# Reshaping a nanobody against dephospho-CoA kinase

The target is dephospho-CoA kinase from Bacteroidota, possibly one domain of it: MALRVGLTGGIGSGKSTVAKVFEVLGIPVYYADEAARHIMNADPLLREQIIQHFGDDAYDNNILNRKYLAGIVFNDPAKLELLNSLVHPATIRDGEKWMQAQTTPYAVKEAALIFESGSQSQLDYVIGVSAPDALRIHRTMQRDHITREDVIARMSKQVKQVIKMRLCDFVVYNDEQQPVIPQVLKLHEQLLALSQQAVSA

The starting binder is a 117-residue nanobody: QVQLVESGGGLVQAGGSLRLSCAASGITFSRALTAWYRQDPGKQRALVARIGTYGRTFYDDSVKGRFTISRDNAKNTVHLQMNSLKPEDTAVYYCNAVDAKEVKNYWGQGTQVTVSS

Computed backbone of the complex, before any changes:
Amino acid sequence: MALRVGLTGGIGSGKSTVAKVFEVLGIPVYYADEAARHIMNADPLLREQIIQHFGDDAYDNNILNRKYLAGIVFNDPAKLELLNSLVHPATIRDGEKWMQAQTTPYAVKEAALIFESGSQSQLDYVIGVSAPDALRIHRTMQRDHITREDVIARMSKQVKQVIKMRLCDFVVYNDEQQPVIPQVLKLHEQLLALSQQAVSA
Amino acid sequence: QVQLVESGGGLVQAGGSLRLSCAASGITFSRALTAWYRQDPGKQRALVARIGTYGRTFYDDSVKGRFTISRDNAKNTVHLQMNSLKPEDTAVYYCNAVDAKEVKNYWGQGTQVTVSS
Repeated sequence: MALRVGLTGGIGSGKSTVAKVFEVLGIPVYYADEAARHIMNADPLLREQIIQHFGDDAYDNNILNRKYLAGIVFNDPAKLELLNSLVHPATIRDGEKWMQAQTTPYAVKEAALIFESGSQSQLDYVIGVSAPDALRIHRTMQRDHITREDVIARMSKQVKQVIKMRLCDFVVYNDEQQPVIPQVLKLHEQLLALSQQAVSA
Repeated sequence: QVQLVESGGGLVQAGGSLRLSCAASGITFSRALTAWYRQDPGKQRALVARIGTYGRTFYDDSVKGRFTISRDNAKNTVHLQMNSLKPEDTAVYYCNAVDAKEVKNYWGQGTQVTVSS
């Protein structure tokens, strides 16, 4: 049974870039945010529940209308919590099934909201990806074509990076000063060693 | 210097209970993967129960529902509550902690558990 390793980071930290280095090393990665979006389209019960609470406009030609849902939940914490309460259990169940199928020494679950969702309780270790706030804001503005104020609003809905990194067992720095690949290679060796101790002992 | 000290072993009749304790110095259990292992005469140590830094637990199938691992972060101790004990639970029990950053295993000296029929 594989060690269960979380990979998290705040908006703009570059956690997906780090995740891809693990994939190159032959480590399977579960991208939780993409999985959640897939499940919202593919799971008929979840789809019905979303339509019931958010209206028929939540889907356009059987495809999730992300803009519509984002508009409803952006300034409505109660509606955001409702949407998460519908989606979280299905995503957790899917991720658990995926993890149980892995035969590698360890496997990675990549997700932005590991600690915020409480899903760390299903993991053995968590890796945090850290980057300076200014760089995170710049990257997100460029990537998503949104304002600085919009990025800050998104960041405020997450656990502060300093706290998030303190909760992690390992930190990878994606700060344009330290190369990412050597850090991931070192961590890979550590995780292989830890996986042998957890299984063989 | 890391030290792990087990206590709470002894002789007990079948069906009885024991509570094993492991106190640590030089390592913080809330930041370590901690476990209880057992060793039968002439065999290698085997995992009995494990608790991670985020509270994820694992139990060997032979002890599920009878044994409970827990951690007291304030006292820096790990416990194994052993209920409904059977003669086949007789073994030396070892506290184990793994420092993930240095990838080092630490072991206690062991405590004998003997379950009489």

Numbering runs sequentially along each chain and follows no antibody scheme. The site on the target includes strand residues R4, Y125, V126 and F170, loop residues L123, D124 and D169, and helical residues such as F115, L167, Q190, L194 and Q197. The nanobody meets it mainly through its CDR2 and CDR3 loops.

Every structure and binding effect here is computed from models, and none is measured. Each mutant is compared with the template, meaning the best design so far.

## R50→I + T53→I + R56→D

In CDR2, R50 hydrogen-bonds to the backbone of target A198, and T53 grazes target D124 and D169. R56 forms a salt bridge with D124 and lies against target R4, Q122 and L123. Does R50→I + T53→I + R56→D cost us anything in predicted binding?

Yes, a great deal, and the model cannot place the mutant reliably. Removing positive charges and adding a negative one near target aspartates is a plausible cause, though we cannot separate the substitutions.

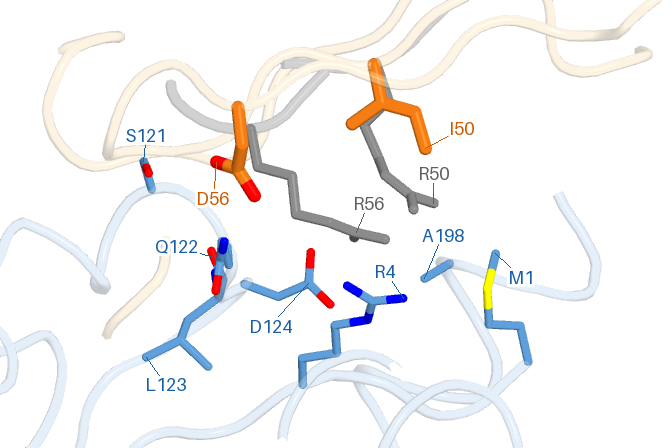
R56→D and R50→I are laid onto the template's pose near target R4, D124 and A198, with old side chains gray, new ones orange and target residues blue. In every panel, a dashed line is a polar contact in that particular model; only those that persist from model to model count as bonds in the text.

## T53→R

T53 only brushes the target's D124 and D169. In the computational model, does T53→R tighten or loosen the complex?

It tightens the modelled complex, and this mutant becomes the template. R53 forms a salt bridge with target D169 and a hydrogen bond to the backbone of target R166. Arginine probably supplies the reach and charge that threonine lacks.

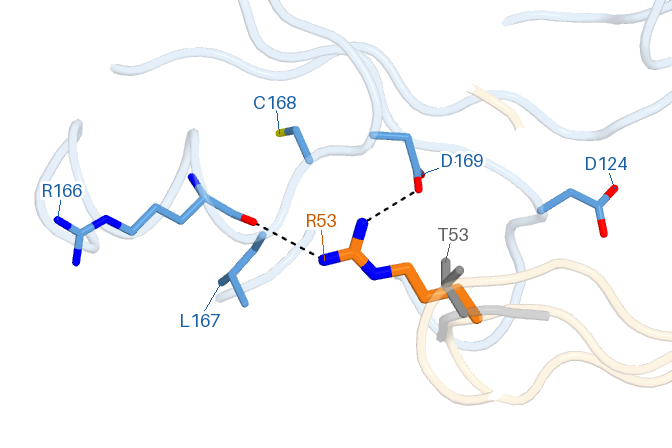
T53→R is shown with target D124, R166, L167, C168 and D169.

## L33→M

In CDR1, L33 is hardly in contact with target D124 and Y125. Is the L33→M mutant predicted to bind less well than the template?

No; much better binding is predicted, so we carry it forward. M33 packs against both residues. Its longer, unbranched side chain seems to fill space that leucine leaves open.

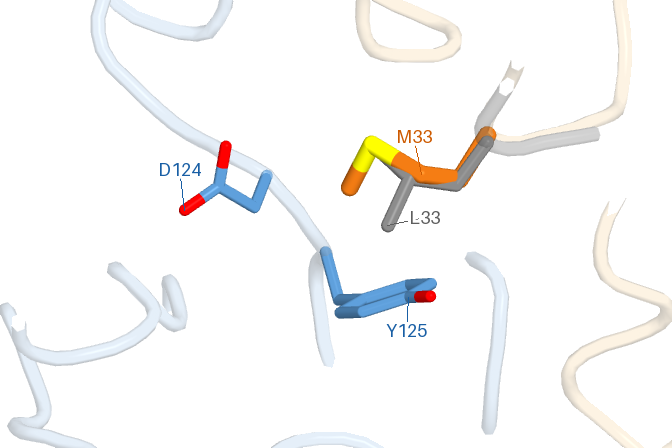
L33→M is shown with target D124 and Y125.

## K101→R

In CDR3, K101 hydrogen-bonds through its backbone to target Q190. Is K101→R harmful or helpful?

Neither, by prediction, so the template keeps its lysine. R101 retains that bond and adds one to the backbone of target D169. A new hydrogen bond need not bring a gain, perhaps because it replaces one to water.

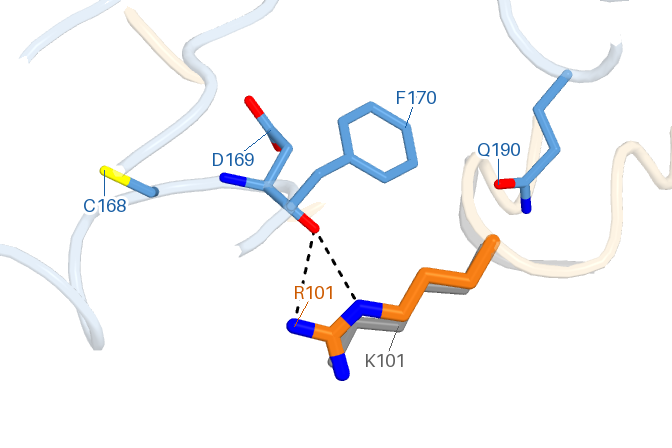
K101→R is shown with target C168, D169, F170 and Q190.

## R56→Y

R56 rests against target Q122 and L123 and pairs with D124, but it also sits near the like charge of target R4. Does R56→Y cost us anything in modelled binding?

No cost; predicted binding holds, and the template stands. Y56 hydrogen-bonds to R4 and packs against R4 and Q122. Relief from repulsion may roughly offset the lost salt bridge.

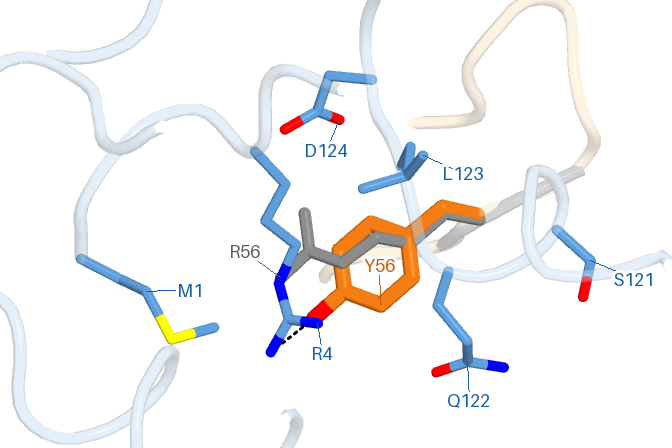
R56→Y is shown with target R4, Q122, L123 and D124.

## R53→L + Y54→N + K104→L

R53 now pairs with target D169 and bonds to the backbone of R166, L167 and C168. Its CDR2 neighbour Y54 nestles among target F115, Q120, D124, Y125 and V126, with hydrogen bonds to D169 and the L167 backbone. K104, in CDR3, skims target Q197. Does R53→L + Y54→N + K104→L tighten or loosen the modelled complex?

In the model it loosens it drastically, and no dependable pose emerges. Leucine cannot make arginine's polar contacts, and asparagine is much smaller than tyrosine. The CDR2 changes are the likely culprits, but no substitution is isolated.

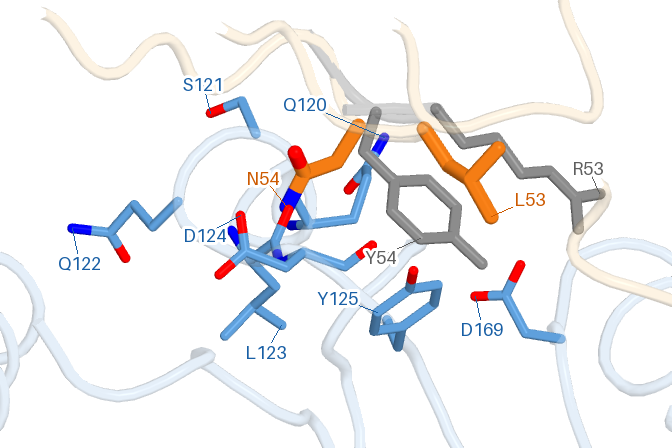
Y54→N and R53→L are laid onto the template's pose near target Q120, D124, Y125 and D169.

## A100→F

In CDR3, A100 sits against target Y125, F170 and L194. Is weaker binding predicted for A100→F?

Yes, far weaker binding is predicted. F100 touches the same residues and also target D169, while the binder's W107 loses contact with target A201. The ring may be too large for this spot and push the nanobody out of position.

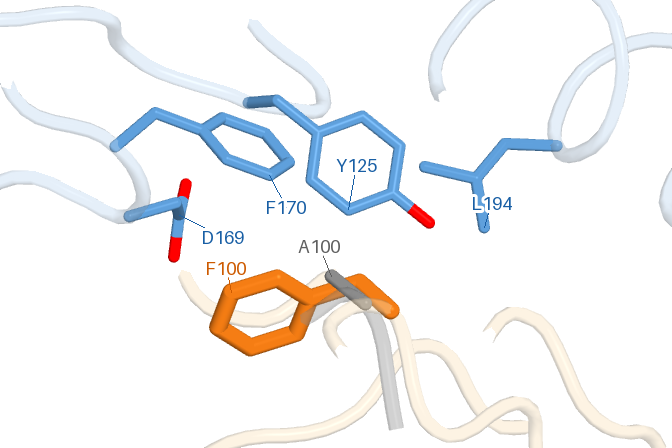
A100→F is shown with target Y125, D169, F170 and L194.

## G55→L

G55, in CDR2, has only a glancing contact with target S121. Is G55→L harmful or helpful?

Neither, according to the model, and we keep the glycine. L55 makes no lasting contact with the target, although the binder's R53 gains packing against target L167. The added bulk apparently lies outside the interface.

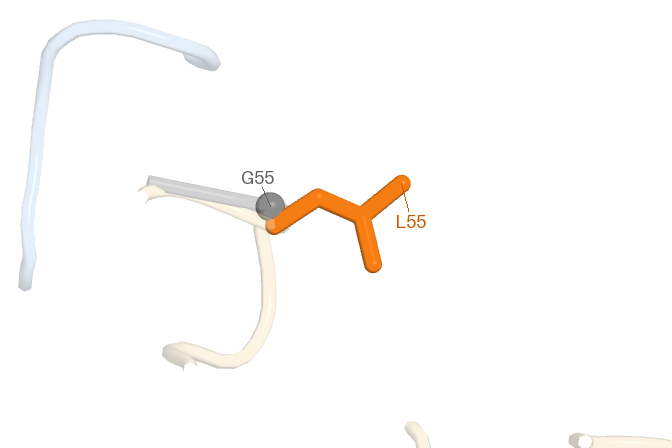
G55→L is shown, with no target residue near enough to draw.

## R50→H + F58→L + N105→G

R50 now just brushes target D124 and A198. F58, in CDR2, lies against target M1, and N105, in CDR3, hydrogen-bonds to target Q197. Does R50→H + F58→L + N105→G cost us any predicted binding?

Yes, much of it is lost. H50 grazes D124, L58 has no steady partner, and G105 bonds to Q197 through its backbone. The binder's V98 gains contact with Q197, but R53 loses its bonds to target R166 and C168, and K101 its bond to target Q190. This suggests a wider shift that we cannot pin on one substitution.

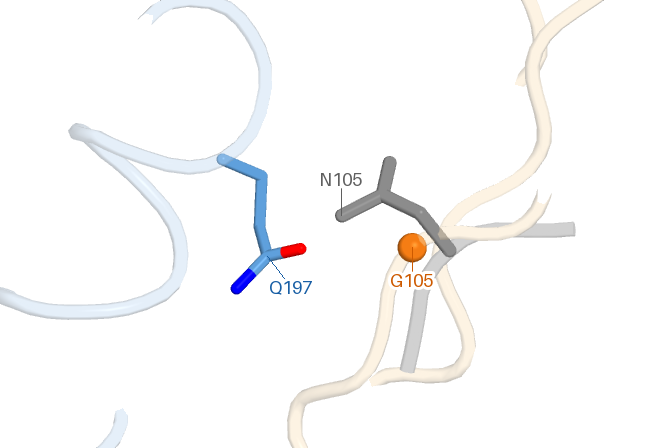
N105→G is shown with target Q197.

## F58→T

F58 leans on the target's first residue, M1. In the model, does F58→T tighten or loosen the complex?

Neither; the modelled complex is about as tight as before, and the template stays. T58 scarcely reaches M1, so that contact probably contributes little.

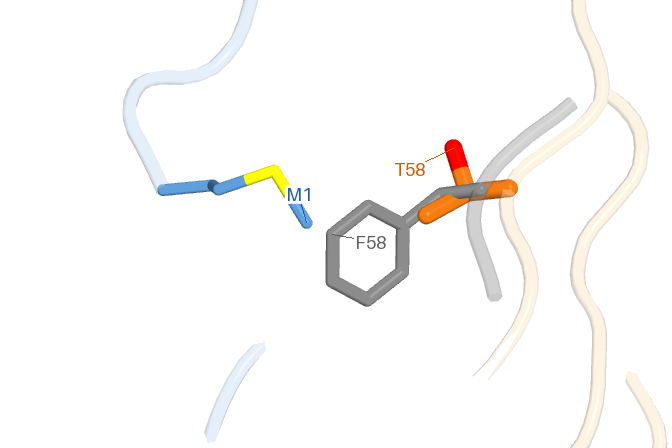
F58→T is shown with target M1.

## A100→L

A100 lies close against target Y125, F170 and L194. Would the A100→L mutant be expected to bind less well than the template?

Yes, much weaker binding is expected. L100 keeps Y125 and L194, loses F170 and meets target D169. Both leucine and phenylalanine bring nonpolar bulk against that aspartate, and the simplest inference is that there is room only for something small.

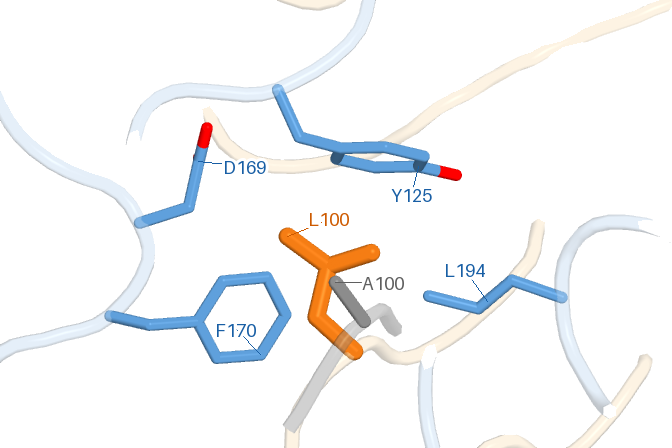
A100→L is shown with target Y125, D169, F170 and L194.

## F58→Y

Tyrosine adds a hydroxyl to the ring that touches target M1. Is F58→Y harmful or helpful?

Neither, as predicted here, so the template is unchanged. Y58 holds no steady contact with the target, which again suggests that M1 matters little.

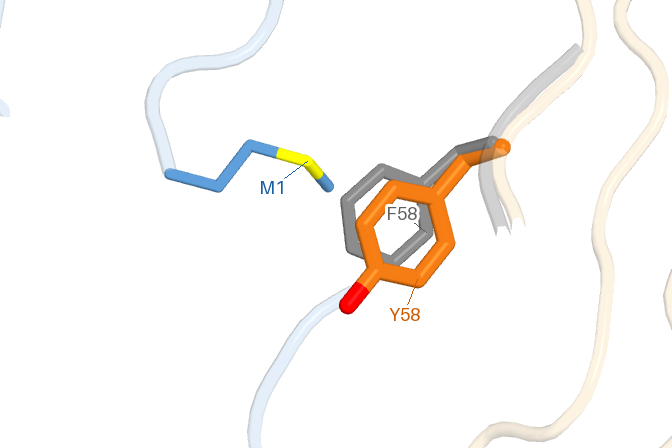
F58→Y is shown with target M1.

## G52→S + F58→K + K101→R

G52, in CDR2, has no regular partner on the target. F58 touches target M1, and the K101 backbone bonds to target Q190. Does G52→S + F58→K + K101→R cost us anything in computed binding?

No, it gains predicted binding and becomes the template. S52 hydrogen-bonds to the backbone of target L123 and packs against D124, while K58 only skims M1. R101 keeps the Q190 bond, bonds to the backbone of target D169 and lies against F170. Elsewhere in the binder, R50 gains a salt bridge with D124, R53 packs against target L167, and N105 loses its packing on target Q197.

Since K101→R alone makes little difference and position 58 seems tolerant, serine is an attractive explanation. Still, only the combination shows the gain.

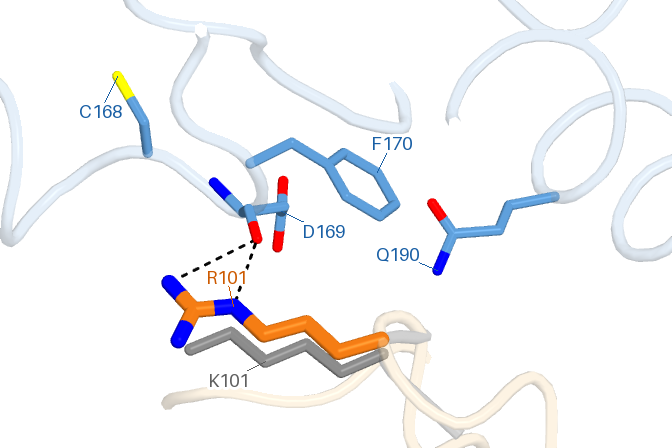
K101→R is shown with target C168, D169, F170 and Q190.

## R50→N + R53→K + Y54→R

R50 pairs with target D124, R53 grips target D169 and the backbone just before it, and Y54 packs among target F115, Y125 and their neighbours. Does R50→N + R53→K + Y54→R tighten or loosen the modelled complex?

It loosens the modelled complex severely, leaving no trustworthy pose. The net charge is unchanged, so side-chain shape and the placement of charge probably matter, though the individual effects are unknown.

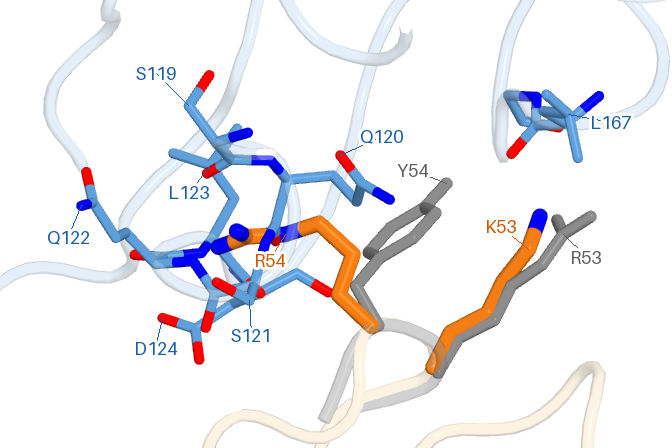
Y54→R and R53→K are laid onto the template's pose near target Q120, D124, L167 and C168.

## M33→I + Y54→Q + R101→G

M33 packs against target D124 and Y125, residues that Y54 also covers, while R101 touches target D169, F170 and Q190. Is weaker binding expected from M33→I + Y54→Q + R101→G?

Yes, it is predicted to be far weaker, and the model settles on no convincing placement. Isoleucine has less reach, glutamine has no ring and glycine has no side chain, so any of them could contribute.

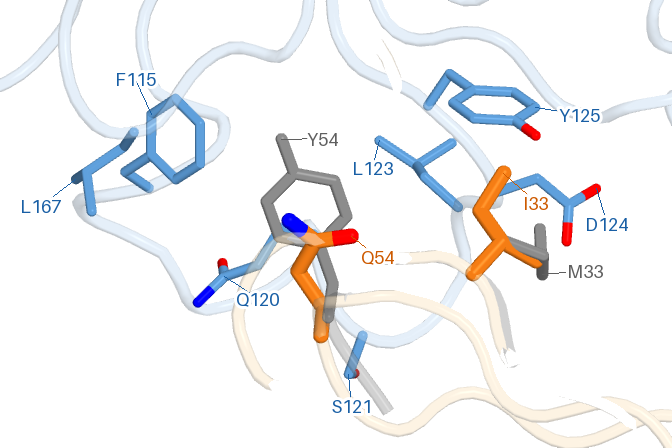
Y54→Q and M33→I are laid onto the template's pose near target F115, D124, Y125 and L167.

## What this target wants

The best design carries L33→M + G52→S + T53→R + F58→K + K101→R. It is predicted to bind far better than the start, with a confidently modelled interface.

Its sequence is: QVQLVESGGGLVQAGGSLRLSCAASGITFSRAMTAWYRQDPGKQRALVARISRYGRTKYDDSVKGRFTISRDNAKNTVHLQMNSLKPEDTAVYYCNAVDAREVKNYWGQGTQVTVSS

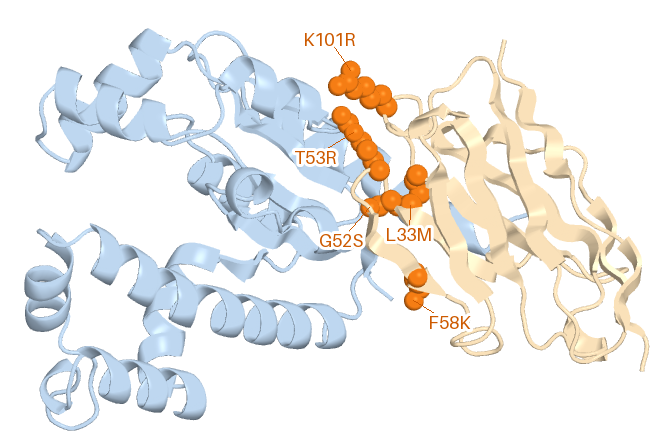
The final complex shows the target in pale blue, the binder in pale orange and the side chains changed from the start as orange spheres.

The predictions favor a binder that embraces the target's D124, Y125 and D169. The clearest preferences are methionine at 33, packing against D124 and Y125, and arginine at 53, reaching D169 and the nearby backbone. They also favor keeping the broadly packed Y54 and the D124 partner R50. Every mutant that replaces either fares far worse, although always alongside other substitutions. Serine at 52 is supported as part of a combination.

In CDR3, the models favor a small alanine at 100 and accept lysine or arginine at 101. V103 and N105 extend the contact along the target helix bearing Q190 and Q197, but neither is tested alone. Positions 55, 56 and 58 tolerate the single substitutions tried. The predictions argue against bulk at 100 and against stripping CDR2 of its tyrosine and the arginines that face the target's aspartates.